# Nanobody replacements at an HNH endonuclease interface

The target was a bacterial HNH endonuclease.

Target sequence: MPKIKAVEKRIWDVEGFDVQFHQNGKDVRGDKQGVPQYGYERAAKNDMTVSEWRDTRFHNSYPGYQVEVLDGDGAFVHGGTKLGTVRDTYEE

Starting nanobody, numbered sequentially along the chain: QVKLQESGGGLVQPGESLTLSCAVSVRVSHLREIGWYRQAPGKQREMVASIDWLGDTKYLDSVKGRFTVSRDNTKNTVKLQMNSLKPEDTAIYYCNAERIHRGAEDSYWGQGTQVTVSS

This is the structural model for those sequences.
Amino acid sequence: MPKIKAVEKRIWDVEGFDVQFHQNGKDVRGDKQGVPQYGYERAAKNDMTVSEWRDTRFHNSYPGYQVEVLDGDGAFVHGGTKLGTVRDTYEE
Amino acid sequence: QVKLQESGGGLVQPGESLTLSCAVSVRVSHLREIGWYRQAPGKQREMVASIDWLGDTKYLDSVKGRFTVSRDNTKNTVKLQMNSLKPEDTAIYYCNAERIHRGAEDSYWGQGTQVTVSS
């Protein structure tokens, strides 16, 4: 099973935004734990919200974990924000 | 990238206090972790104190009760209050920040500030 940091990289590659895995309210150091690979190959639609992405793609893949979606400045993104809006913040 | 600038180092006598400050170019509250490392000549760099995104702190055992790490989210700074300084605290102190950036775990370092406690 890949390490969490490899899955965080995979999610960036597929979805175009950064994520931070949490477990039990704590940041999970990504080089220590193995999880299933992120199985999606195409980005979720821009009109999906962060909460919808979290409750579907993420939860289905990683039901024992929580996640924060990051914007291009490293801030945690509110669940009502559309994925397209999040992706637009990575302009550099 | 994240830029870090340390200040506040100097020469002090045993038992005195210093406050180190680290100015950060991004919001400190959204970094995965930020804090202070130190390195004395001939020794490995060691973590002294850190604060994570939840505000939880960690300390090197030998500095617990003497050092306090804090952050100011409004000023984008992290401080290390160093009380009851001892000669063994003499080192270069480095600010360090960690974040996830474009799918990678990135670590950023300042240039360091010298703290010397005379024996």
């Amino acid at each position: 099973m890949p390490k969490i940091k490899a899955v965080e990289k995979r999610i960036w590659d597929v979805e175009g935004f950064d994520v931070q895995f949490h477990q039990n309210g704590k940041d999970v150091r990504g080089d220590k734990q193995g999880v299933p690979q992120y199985g999606y190959e195409r980005a979720a639609k821009n009109d999906m919200t962060v909460s919808e992405w979290r409750d579907t793609r993420f939860h289905n893949s990683y039901p024992g974990y929580q996640v924060e979606v990051l914007d291009g400045d490293g801030a945690f993104v509110h669940g009502g924000t559309k994925l397209g809006t999040v992706r637009d913040t990575y302009e550099e | 990238q994240v830029k870090l600038q340390e200040s506040g180092g100097g020469l002090v006598q045993p038992g005195e206090s210093l406050t180190l400050s680290c100015a950060v170019s991004v919001r400190v509250s959204h970094l995965r972790e930020i804090g202070w490392y130190r390195q004395a000549p001939g020794k490995q760099r060691e973590m002294v104190a850190s604060i994570d995104w939840l505000g939880d702190t960690k300390y090197l055992d030998s500095v617990k009760g003497r050092f306090t790490v804090s952050r100011d989210n409004t000023k984008n700074t992290v401080k290390l209050q160093m009380n009851s300084l001892k000669p063994e605290d003499t080192a270069i102190y480095y600010c360090n920040a960690e974040r996830i950036h474009r799918g990678a775990e990135d670590s950023y370092w300042g240039q360091g500030t010298q703290v010397t406690v005379s024996s």

All structures and changes in binding came from prediction, not measurement.

## The CDR1 and CDR3 contacts

H30->L + I100->L + R102->P was predicted to impair binding severely. In the parent, the best binder so far, H30 lay against target G74 and A75, I100 against target D18 and Q20, and R102 against target W12. Proline lacks the backbone NH that may have bonded R102 to target D18, but no reliable pose emerged to show which replacement mattered.

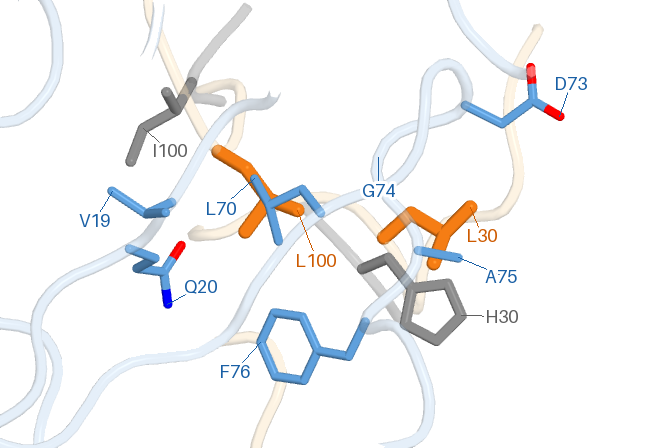
H30->L and I100->L overlaid on the parent's pose near target G74, A75 and Q20, with old side chains gray, new ones orange and target residues blue. Only one of the repeated predictions is pictured each time, with dashes for its possible hydrogen bonds; only those that persist from model to model count as bonds in the text.

As a result of R102->H + G103->R, predicted affinity fell sharply, and the candidate could not be placed with confidence. Both original residues had hydrogen-bonded to target D18 through their backbones. Histidine shortens the reach along target W12, while arginine may crowd a spot suited to glycine.

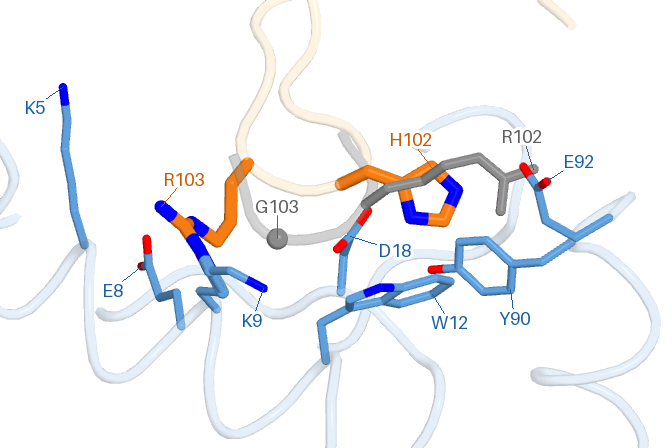
R102->H and G103->R near target W12 and D18.

Owing to H30->A + R32->L + D56->E, the modelled complex weakened greatly and had no dependable pose. Binder R32 had formed a salt bridge with target D27 and a hydrogen bond to the target V28 backbone, neither possible for a leucine side chain. Alanine also removed the H30 ring, whereas binder D56 had made no lasting contact.

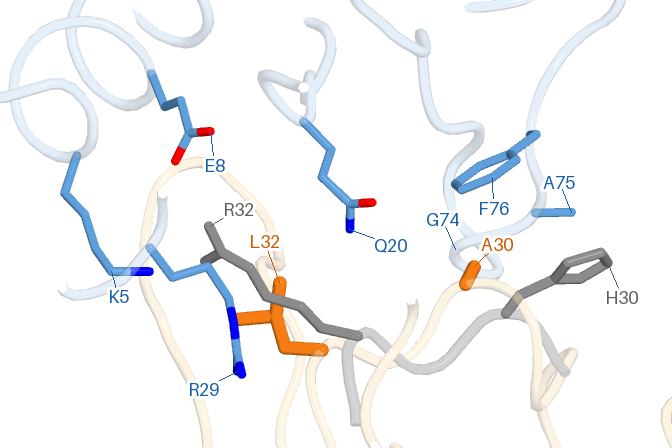
R32->L and H30->A near target R29, G74 and A75.

With R32->K + I100->D, the binder was expected to bind far less avidly. Its placement was uncertain. Lysine kept the charge at 32 but offers fewer hydrogen bonds than arginine, and aspartate at 100 would bring a negative charge toward target D18.

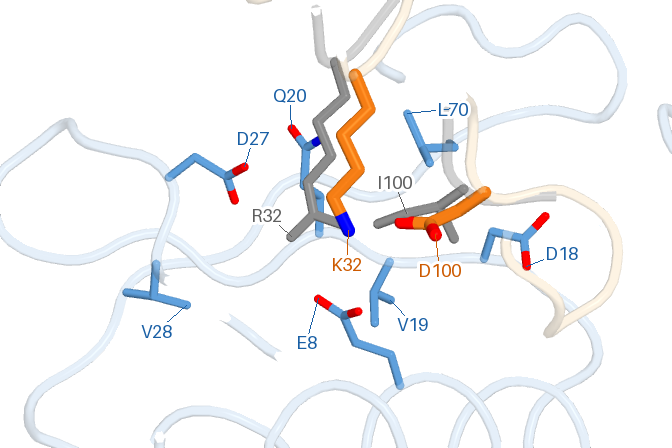
I100->D and R32->K near target D18 and D27.

L54->M + E98->D + G103->T badly impaired predicted binding, leaving no credible pose. Binder L54 had only grazed target G25 and K26, and binder E98 had no stable contact. Suspicion therefore fell on the branched threonine, which might disturb the backbone bond from position 103 to target D18.

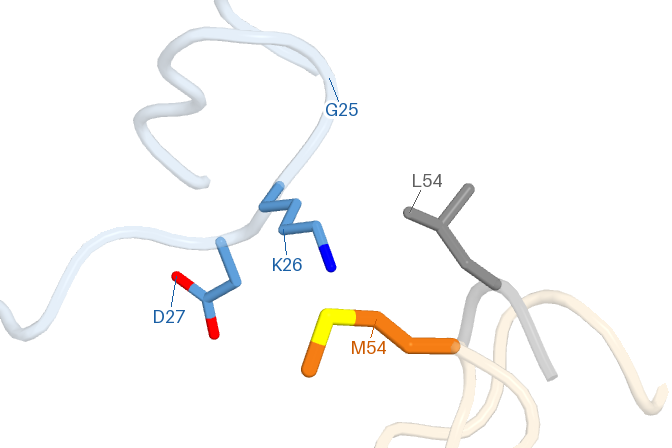
L54->M beside target G25, K26 and D27.

As a result of H30->T + R32->S + R102->I, computed affinity dropped steeply, and the pose was unresolved. Shorter side chains replaced three that had contacted target G74, D27 and W12, respectively. Losing both arginines plausibly cost polar bonds as well as packing.

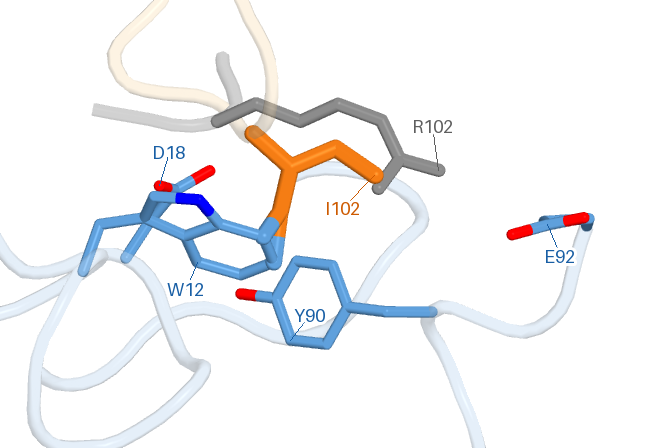
R102->I near target W12, D18 and Y90.

## CDR2 and the neighbouring loops

Owing to W53->F + I100->S, the predicted complex strengthened, and this candidate became the parent. F53 kept tryptophan's contacts with target H22 and F76 and added D27, while S100 retained target D18 but lost Q20. Binder R32 now touched target Q20, L54 reached target H22, and H30 bonded to the target F76 backbone. The smaller side chains may have let the loops settle closer.

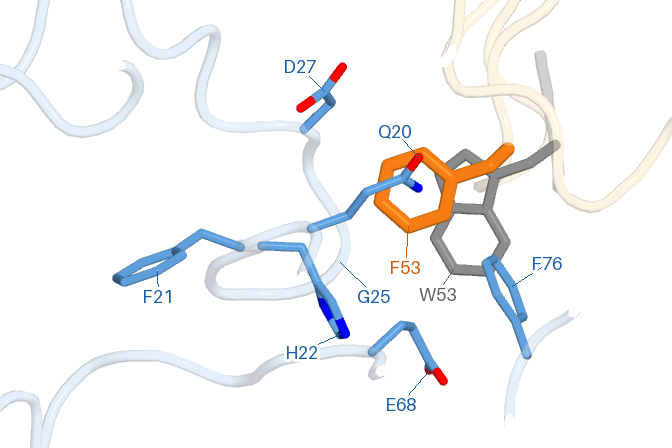
W53->F among target H22, D27 and F76.

With R102->D + G103->Q, the binder was predicted to hold the target much less avidly. No trustworthy pose was found. The parent's R102 had packed on target W12, and both positions had made backbone bonds to target D18. Aspartate could repel D18, and glutamine would reduce the loop's flexibility.

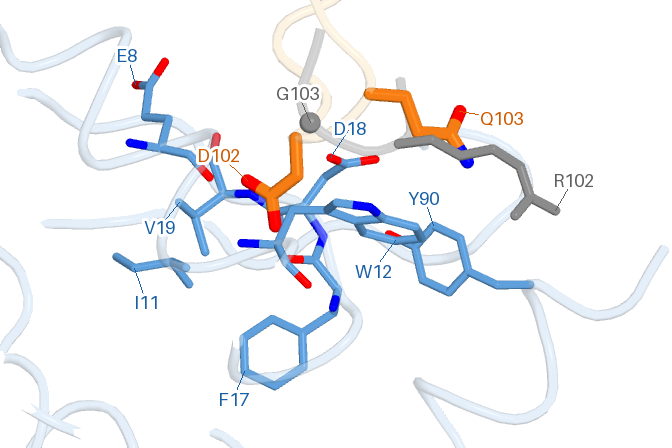
R102->D and G103->Q overlaid on the parent's pose near target W12 and D18.

F53->A + L54->P was predicted to impair binding. Alanine gave up the ring's contacts with target H22, D27 and F76 and merely brushed Q20. Of the target residues that leucine had covered, H22, G25, K26 and D27, proline kept only G25. Lost packing was the likely cause.

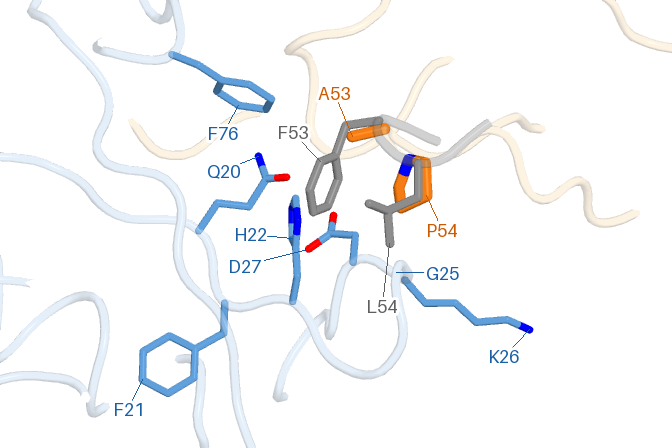
F53->A and L54->P near target H22, G25 and F76.

As a result of V26->N + K58->Q + R99->N, predicted affinity decreased greatly, with no settled pose. Binder R99 had hydrogen-bonded to the backbone of target D73, perhaps beyond asparagine's reach. Binder V26 had only skimmed D73 and K58 had no persistent contact, so the contacts explained little of so large a loss.

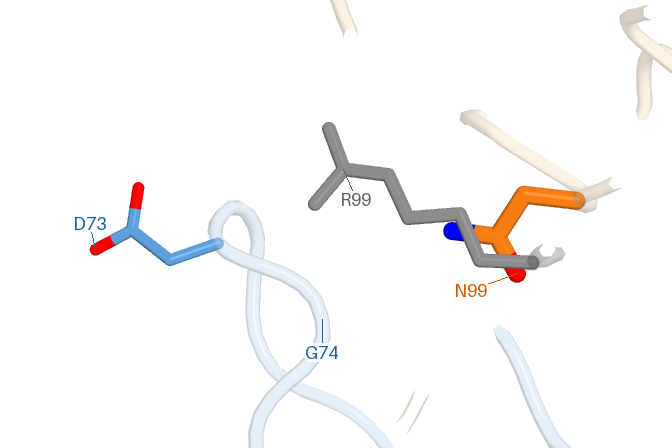
R99->N near target D73 and G74.

Owing to H30->L + F53->L, the modelled complex weakened drastically and lacked a convincing pose. Both original rings had rested on target F76, and H30 had also bonded to its backbone. Leucine preserves nonpolar bulk but supplies neither a flat ring nor a side-chain hydrogen bond.

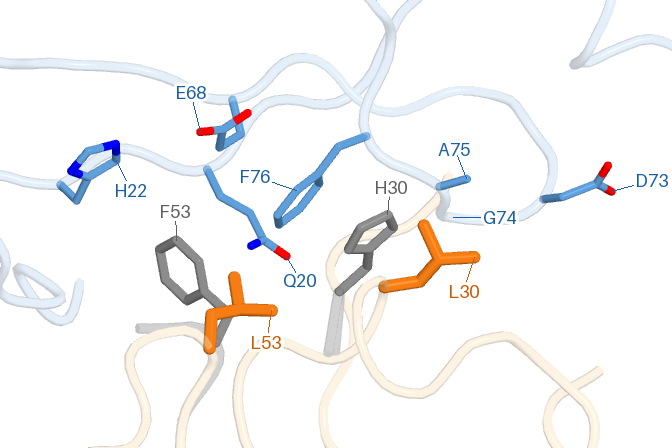
F53->L and H30->L overlaid on the parent's pose near target H22, A75 and F76.

## The surface around target E8 and D18

With R32->H + S100->I + D106->Y, the binder was expected to bind far less avidly, and its position was indeterminate. Binder R32 had bridged target E8 and D27, which a shorter, mostly neutral histidine would struggle to do. Isoleucine restored the starting residue beside target D18, and binder D106 had had no regular partner.

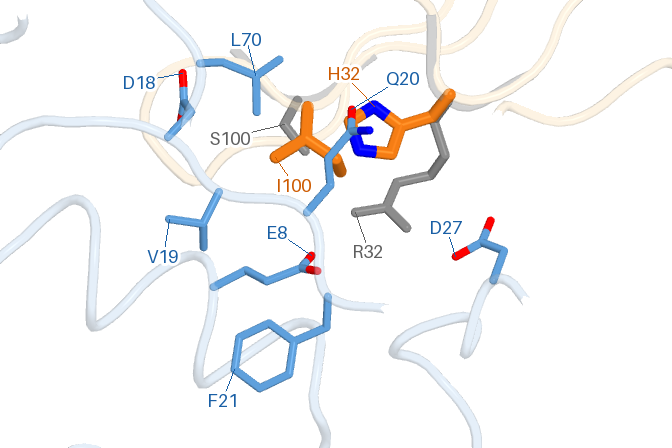
R32->H and S100->I overlaid on the parent's pose near target E8, D18 and D27.

D52->H + S100->R impaired computed binding. Yet H52 turned a like-charge encounter with target D27 into a hydrogen bond, and R100 gained a salt bridge with target D18 and packing on E8. However, R100 also approached the positive target R29, binder F53 and L54 lost target D27, and R102 lost its backbone bond to target W12. These costs may have outweighed the gains.

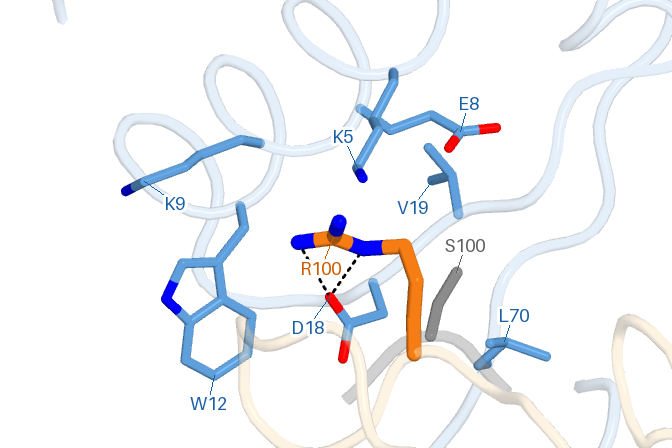
S100->R near target E8 and D18.

As a result of E98->I + S100->K, predicted affinity increased, and both replacements were carried forward. Serine had touched only target D18, whereas lysine lay along D18, Q20 and L70 and formed a salt bridge with E8. Its slender chain and charged tip seemed to suit this acidic patch, although I98, which just brushed target R29, may also have contributed. Binder H30 moved its hydrogen bond from the target F76 backbone to that of D73.

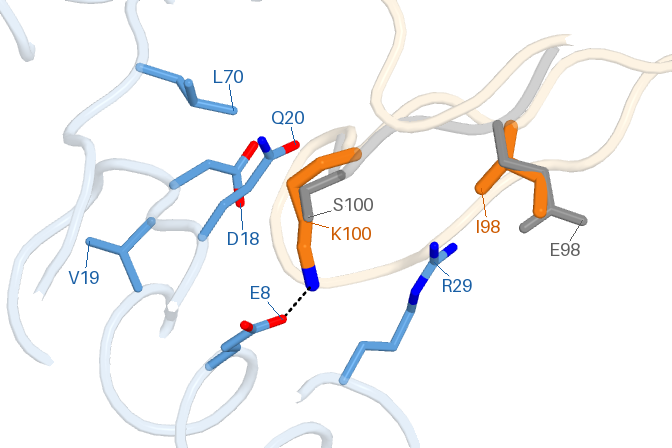
S100->K and E98->I near target E8, D18, R29 and L70.

## Target G74, R29 and the nearby helix

Owing to H30->S + I98->F, the computed complex weakened greatly. Histidine had spanned target D73, G74 and A75, but serine touched and bonded to G74 alone. F98 found no steady partner, and binder F53 lost target Q20. A hydrogen bond at 30 may not be enough without the ring's packing.

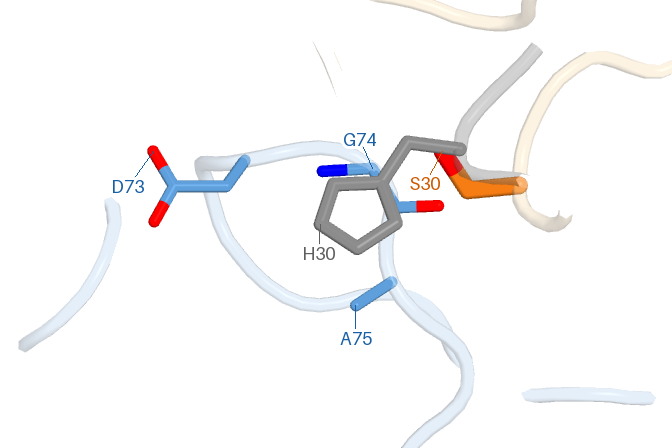
H30->S beside target D73, G74 and A75.

With E33->L + F53->R + I98->V, the binder was expected to bind about as avidly as before, and the parent was retained. L33 lost the salt bridge with target R29, while V98, like isoleucine, only grazed R29. R53 gave up target Q20, H22 and D27 but kept F76 and bonded to the G74 backbone. That bond, and a new one from binder H101 to the target G72 backbone, perhaps offset the losses.

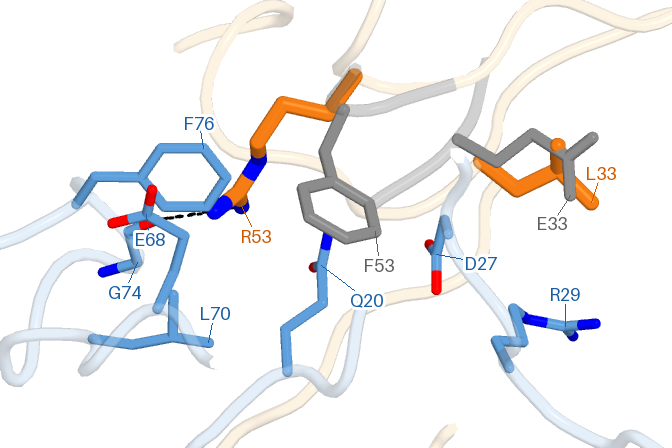
F53->R and E33->L near target R29, G74 and F76.

A104->I + E105->D + S107->D was predicted to improve binding, and all three were kept. Isoleucine packed against target K9, where alanine had made no stable contact, plausibly using the lysine's hydrocarbon stem. However, D105 lost glutamate's salt bridges with target K5 and R29 and stayed near the like-charged E8. Position 107 remained without a partner, and binder R102 lost hydrogen bonds to target W12 and Y90. The contacts did not fully explain the gain.

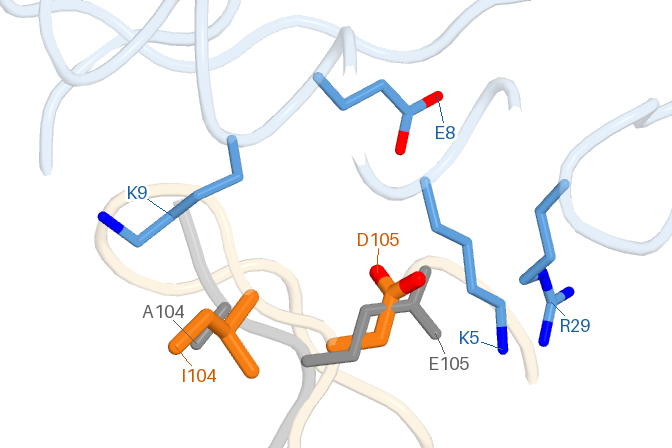
E105->D and A104->I near target K5, E8, K9 and R29.

## What the target wants

This last candidate was the best overall, with a confidently modelled interface and far better predicted binding than the start. It carried W53->F + E98->I + I100->K + A104->I + E105->D + S107->D.

Final sequence: QVKLQESGGGLVQPGESLTLSCAVSVRVSHLREIGWYRQAPGKQREMVASIDFLGDTKYLDSVKGRFTVSRDNTKNTVKLQMNSLKPEDTAIYYCNAIRKHRGIDDDYWGQGTQVTVSS

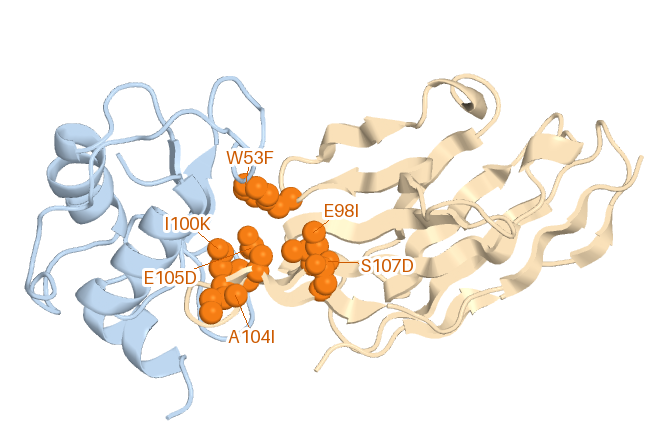
The whole final complex, with the target pale blue, the binder pale orange and side chains that differ from the start as orange spheres.

Replacements always came in groups, so each preference was an inference. The predictions favored keeping binder H30 against target D73 to A75, R32 bridging target E8 and D27, R102 on target W12, and G103 with its backbone at target D18. Every candidate that altered one of these fared far worse.

In CDR2, they favored phenylalanine at 53 against target H22 and F76, with leucine at 54 along target G25 to D27, although arginine at 53 was tolerated in one combination. In CDR3, they favored lysine at 100 reaching target E8 and a nonpolar side chain at 104 on target K9. The salt bridges from binder positions 33 and 105 to target R29 appeared negotiable.

The predictions argued against acidic side chains facing target D18, bulk at binder position 103, and stripping away CDR2 packing.